The target is a nucleoid occlusion protein from Alphaproteobacteria, possibly a single domain of it. Its binding site is a largely hydrophobic surface assembled from helices, strands and loops.

Target sequence: MSKSSSRAASAHTLTERPVASLKPAARNARTHSRKQIRQIAASIERFGFVNPVLVSDAGEIVAGHGRVEAARHLGLERVPTLTLSHLSAADLRAYVLADNKLALNAG

Starting binder, a three-helix minibinder of 66 residues: SEEEEFREFVEEQAKILFKIFLLFNDKEVKELKKQFIEFIKKIPPSEADRKTLERALELVKEKRSQ

Computed backbone of the complex, before any changes:
């Protein structure tokens, strides 16, 4: 087994968090229109909430801002989250930029 | 068509999963896949949730093997 048990053994666990506890990133470079949020919500209702919201240890949203807003639109109290406690700030920033380019619908 | 919309949604989910998995090594990815599947079972799962996750994971695997 690897040397660092905090990273290798079970570093990341999916858990539900209250939507109200999630904080938008202070440097969120992208906002979503109301139309986009409704499209996201419709997709979640039809096809499921498959990818967790990525969060920091403090509950700040690293990726998934649109899905969190869609969850609020749907009236969901809790959403699946994945806490990324092992990543550097640079890695998290790079991931946020890549995630902000993804559309919720392929069309 | 709904079948085409589902396929497009699955492809988008696979792109997201691929990017998430790049943050982890292969052993961590294996564990995360198990946790994702277990998590879906805890929420009242629709068949669509399960199909979407499984198909997206298959696409990620194909991409990594090329």
């Amino acid at each position: 087994m690897s040397k660092s048990s905090s990273r290798a053994a079970s570093a990341h666990t999916l858990t539900e968090r209250p939507v109200a506890s999630l904080k938008p990133a202070a440097r969120n470079a992208r906002t979503h229109s109301r139309k986009q949020i409704r499209q996201i919500a419709a997709s979640i209702e039809r096809f499921g909430f498959v990818n967790p919201v990525l969060v920091s240890d403090a509950g700040e949203i690293v990726a998934g801002h649109g899905r969190v807003e869609a969850a609020r639109h749907l009236g969901l109290e809790r959403v699946p989250t994945l806490t990324l406690s092992h990543l550097s700030a640079a890695d998290l920033r790079a991931y946020v930029l890549a995630d902000n380019k993804l559309a919720l619908n392929a069309g | 068509s709904e079948e085409e919309e589902f396929r497009e949604f699955v492809e988008e989910q696979a792109k997201i999963l691929f990017k998430i998995f790049l943050l982890f090594n292969d052993k961590e990815v294996k564990e995360l896949k198990k946790q994702f599947i277990e998590f879906i079972k805890k929420i009242p799962p629709s068949e669509a949730d399960r199909k979407t996750l499984e198909r997206a994971l298959e696409l990620v695997k194909e991409k990594r093997s090329q």

Nothing here is measured in the laboratory; every structure and outcome is a computed prediction. Each mutant is compared with the reference, the best design so far, and all substitutions are in the binder.

Q13S shortens Gln13 in helix 1, which hydrogen-bonds to target Asn51 through both backbone and side chain. When it is applied, contact with the target should weaken. The mutant has no reliable placement on the target, and serine is probably too short to preserve the glutamine's bonding.

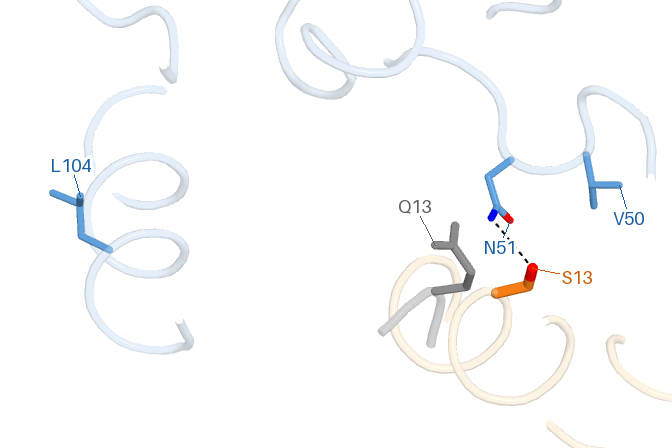
Q13S near target Val50, Asn51 and Leu104, with the old side chain gray, the new one orange and target residues blue. The close-ups each come from a single predicted structure, whose polar contacts are dashed; only those that persist from model to model count as bonds in the text.

E12V/Q13I/F36I replaces the same glutamine, along with Glu12, which has no steady contact, and Phe36 in helix 2, which rests on target Leu14 and Pro52. The binder is now predicted to bind less readily. Its position is uncertain; lost hydrogen bonding at 13 and reduced bulk at 36 are both plausible causes.

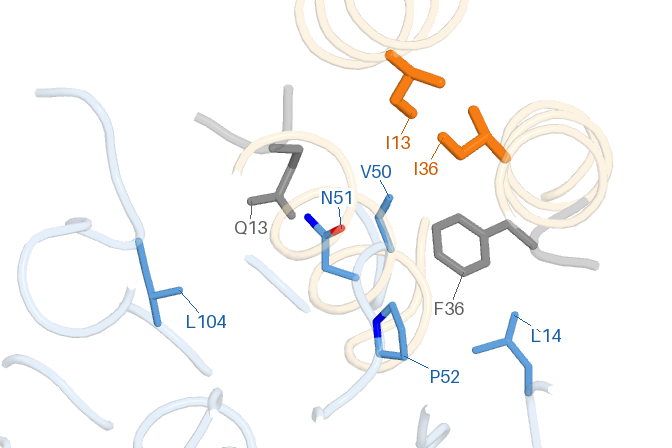
Q13I and F36I overlaid on the earlier pose, near target Leu14, Asn51 and Pro52.

L32H alters a helix 2 leucine lying against target Leu82. This mutant is predicted to engage the target less strongly than the reference. No dependable complex emerges, perhaps because a polar imidazole suits the leucine patch poorly.

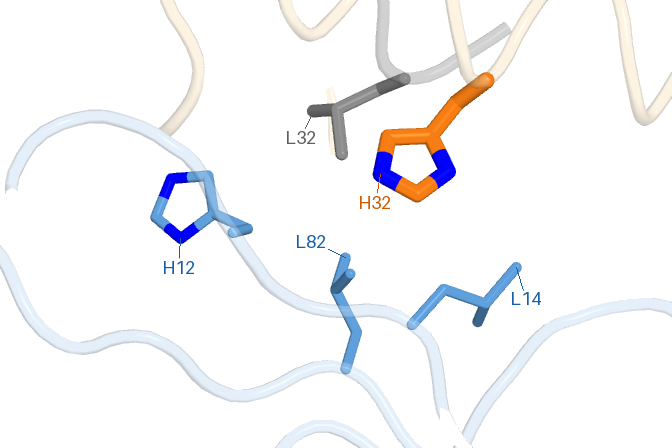
L32H beside target His12, Leu14 and Leu82.

F6W/F9P/I20R changes three helix 1 residues: Phe6 contacts target Phe47, Phe9 contacts Ser43 and Phe47, and Ile20 contacts Leu54 and Tyr95. For predicted binding, the mutant is inferior to the reference. Its docking is unresolved. Proline may disrupt the helix and arginine may bury a charge, but the effects cannot be separated.

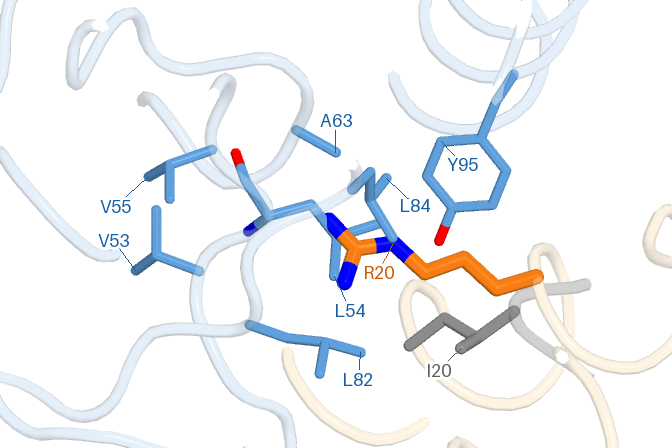
I20R overlaid on the earlier pose, near target Leu54, Leu84 and Tyr95.

L17K replaces a helix 1 leucine that leans on target Asn51. With this substitution, contact should weaken. The binding mode becomes uncertain; lysine may bring an unfavorable charge to the interface or disturb the binder's own packing.

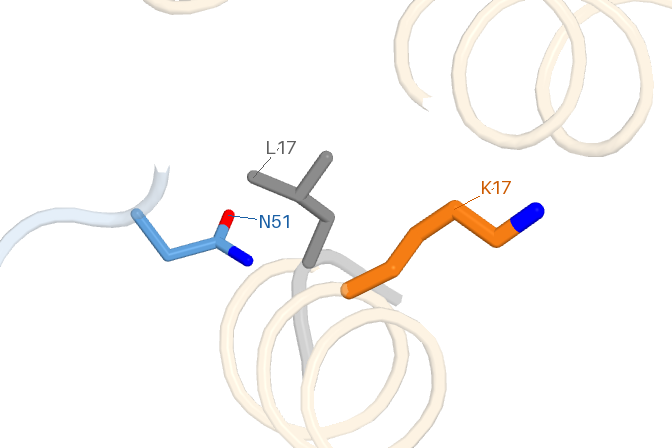
L17K beside target Asn51.

E12L/A48V changes the non-contacting Glu12 and, in helix 3, Ala48, which touches target Phe47. The binder is expected to bind as before, so the reference stands. Leu12 finds no steady partner and Val48 keeps the Phe47 contact, suggesting that the extra hydrophobic bulk adds little.

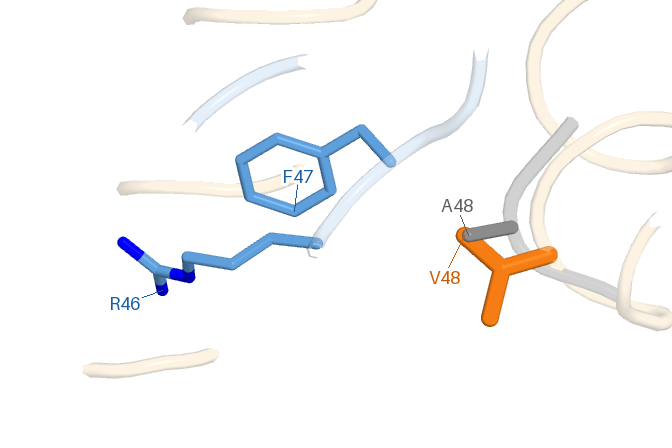
A48V near target Arg46 and Phe47.

E2Q neutralizes a helix 1 glutamate that forms a salt bridge with target Arg46. The modelled mutant engages the target about as strongly as the reference and is not retained. Gln2 only grazes Arg46, while binder Glu28 gains a hydrogen bond to target His12. The salt bridge appears dispensable, possibly because binder Glu5 also pairs with Arg46.

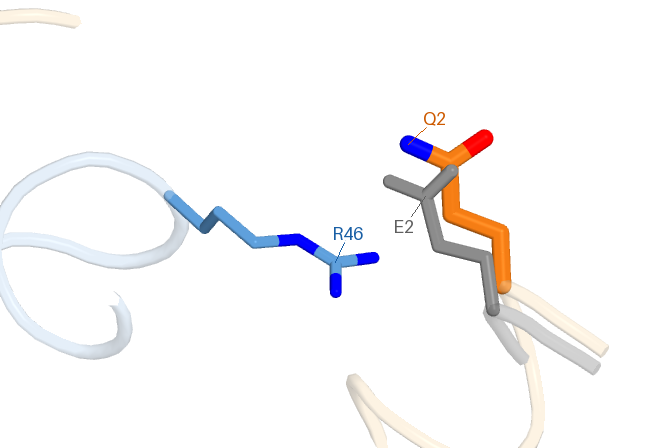
E2Q beside target Arg46.

F6Y/E12S/E28H alters Phe6, on target Phe47, together with Glu12 and Glu28, a helix 2 residue that brushes target Arg7. The combination presumably makes the binder inferior to the reference in predicted binding. No trustworthy structure is available to show which substitution is responsible.

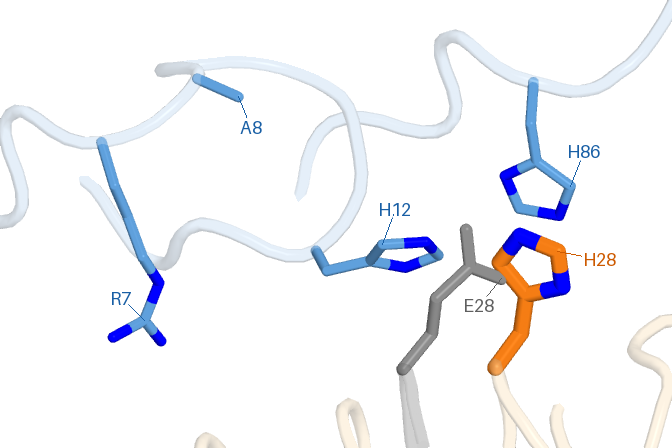
E28H near target Arg7, His12 and His86.

E28F changes only that glutamate at the edge of the site, near target Arg7. When it is applied, contact should weaken. The mutant cannot be placed with certainty, and so slight an original contact hardly explains the loss, although an acid may suit the nearby arginine better than a ring does.

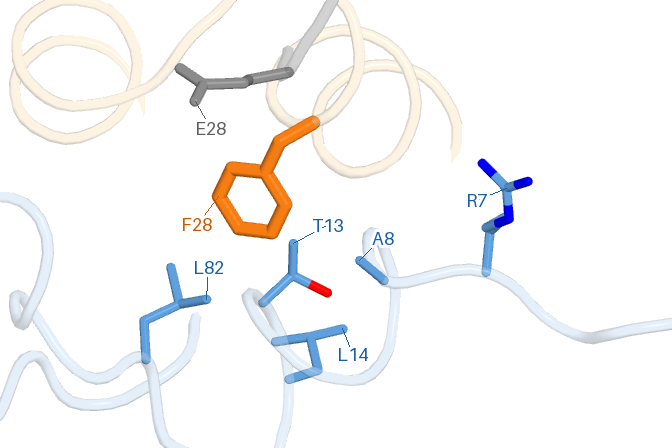
E28F near target Arg7, Leu14 and Leu82.

K19V replaces Lys19 in helix 1, which hydrogen-bonds to the backbone of target Ala98 and lies along Ala98 and Leu102. The binder is now expected to bind less readily. Its pose is ill-defined; valine lacks both the reach and the amino group of lysine, and either may matter.

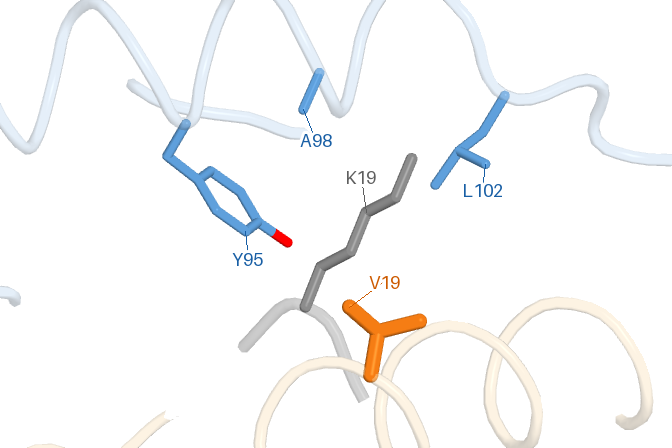
K19V overlaid on the earlier pose, near target Tyr95, Ala98 and Leu102.

F6H/F9V/L17V changes both phenylalanines on target Phe47 and the leucine on target Asn51. This mutant is predicted to engage less strongly than the reference. It has no settled orientation, and reduced hydrophobic coverage by helix 1 is a likely collective cause.

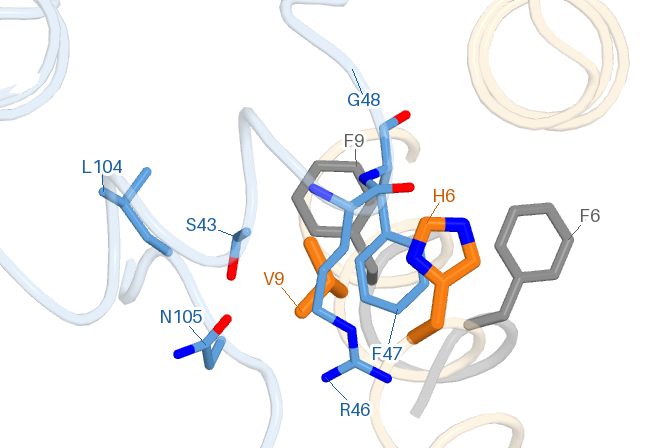
F6H and F9V overlaid on the earlier pose, near target Ser43, Arg46 and Phe47.

P44N replaces a proline in the loop between helices 2 and 3 that has no steady target contact. In predicted binding, the mutant is far superior and becomes the reference. Asn44 has no steady partner either, and binder Leu17, Ala48 and Asp49 lose interactions with target Asn51, Phe47 and Gly48, respectively. The contacts do not explain the gain; a less constrained loop may let the helices seat better.

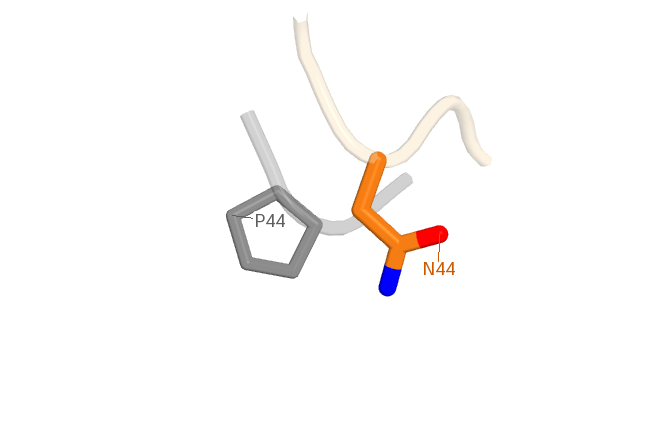
P44N, with no target residue close enough to be drawn.

F6L/S46T/D49A, built on P44N, changes Phe6, which rests on target Phe47, and two marginal residues: loop Ser46 near Phe47, and helix 3 Asp49 near Phe49 and Val50. With these substitutions, contact should strengthen, and the mutant is the new reference. Leu6 keeps the Phe47 contact, Thr46 and Ala49 remain marginal, and binder Asn44 now hydrogen-bonds to the backbone of target Phe49. Removing a charge beside hydrophobic residues may help, but no substitution is tested alone.

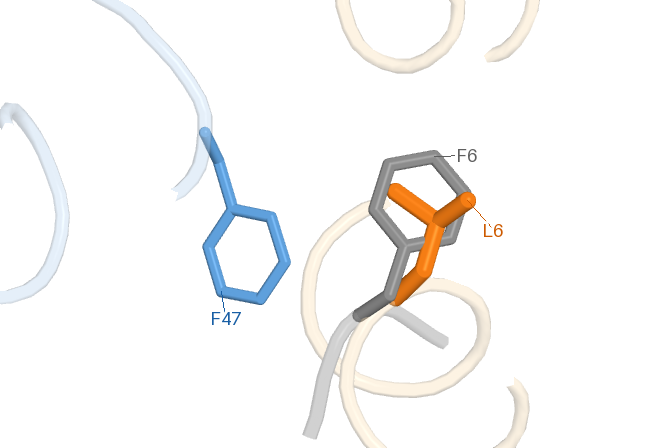
F6L beside target Phe47.

L17I/F24K alters Leu17, now only skimming target Asn51, and Phe24, which sits in the loop after helix 1 against target His12, Leu82 and Leu84. The binder is predicted to bind far less readily. No credible complex is obtained. Exchanging a well-packed ring for a charge is the likelier cause, though a contribution from Ile17 cannot be excluded.

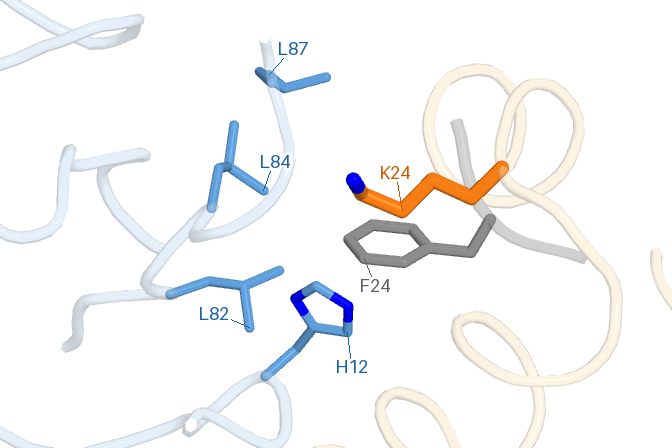
F24K overlaid on the earlier pose, near target His12, Leu82, Leu84 and Leu87.

I20T/F39Y introduces hydroxyls at Ile20, now against target Leu54, and at Phe39 in helix 2, which covers target Leu14, Thr15, Glu16 and Pro80. The mutant is predicted to engage more strongly and replaces the reference. Thr20 keeps Leu54 and hydrogen-bonds to target Tyr95. Tyr39 keeps all but Thr15 and hydrogen-bonds to Glu16, which binder Ile43 no longer touches. Adding polar bonds while preserving most of the packing may account for the gain.

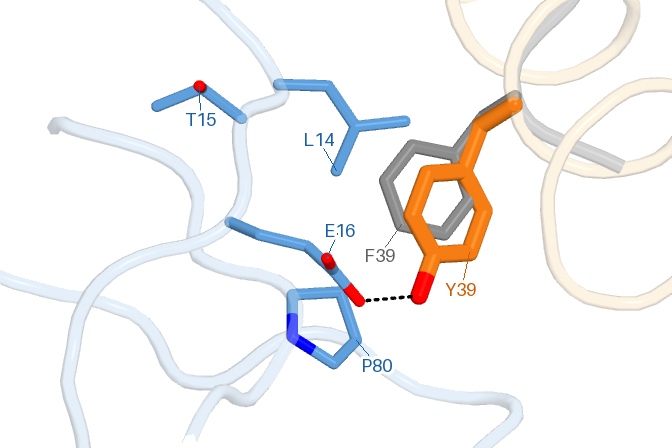
F39Y near target Leu14, Thr15, Glu16 and Pro80.

E12T changes Glu12, which now just reaches target Ala106. In predicted binding, it leaves the binder on par with the reference and is not retained. Thr12 settles against Ala106, but this peripheral contact seems to add little.

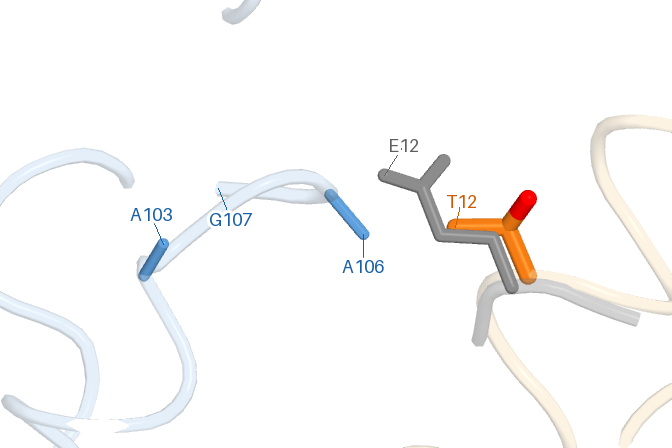
E12T near target Ala103, Ala106 and Gly107.

Y39H replaces the tyrosine that covers target Leu14, Glu16 and Pro80 and hydrogen-bonds to Glu16. When it is applied, contact should persist essentially unchanged, and Tyr39 stays. His39 keeps Leu14 and Pro80 but loses Glu16. That hydrogen bond therefore seems inessential, which hints, without proving, that Thr20 contributed to the earlier gain.

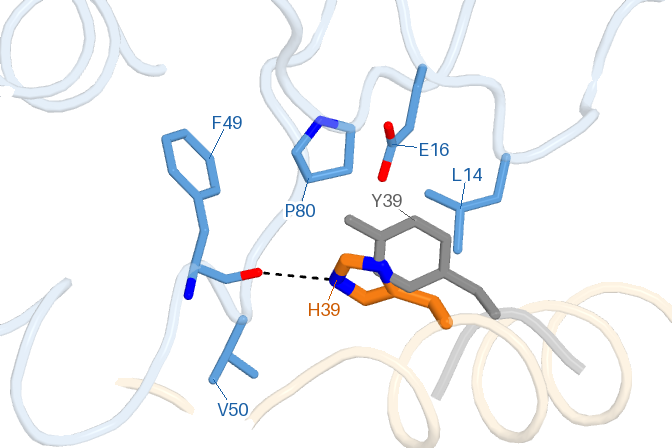
Y39H near target Leu14, Glu16 and Pro80.

The best design overall is F6L/I20T/F39Y/P44N/S46T/D49A. It is predicted to bind far better than the starting binder, and its interface is modelled with confidence.

Final sequence: SEEEELREFVEEQAKILFKTFLLFNDKEVKELKKQFIEYIKKINPTEAARKTLERALELVKEKRSQ

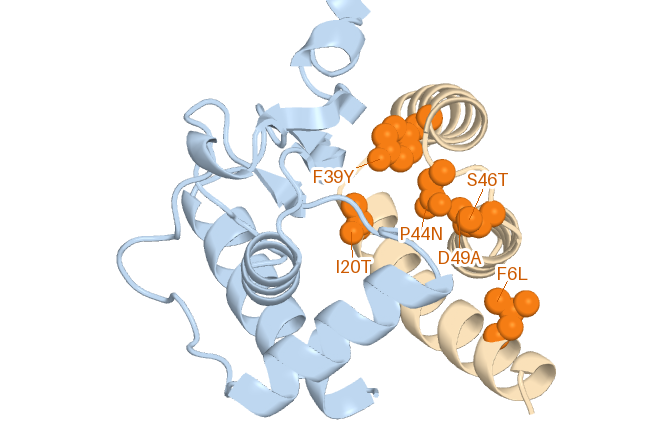
The final complex, with the target pale blue, the binder pale orange and side chains that differ from the start as orange spheres.

For this target, the predictions favor broad hydrophobic coverage with a few well-placed polar groups. Binder Leu6, Phe9 and Ala48 cover target Phe47, while Leu23, Phe24, Leu32 and Phe36 cover the surface formed by target Leu14, Pro52, Leu82, Leu84 and Leu87. Position 39 accepts any of the rings tried against target Leu14 and Pro80. The favored polar residues are Gln13, bonded to target Asn51; the long Lys19, alongside Leu102; and probably the small Thr20, bonded to Tyr95. Binder Glu5 retains a salt bridge to target Arg46, whereas the charge at 2 appears optional and position 12 tolerates varied side chains. Asparagine is strongly favored over proline at loop position 44, probably for conformational reasons.

The predictions disfavor shortening Gln13 or Lys19, and placing lysine at 17, phenylalanine at 28 or histidine at 32. Lysine at 24, arginine at 20, proline or valine at 9 and other aromatic rings at 6 are also best avoided, although each is seen only in combination with other substitutions.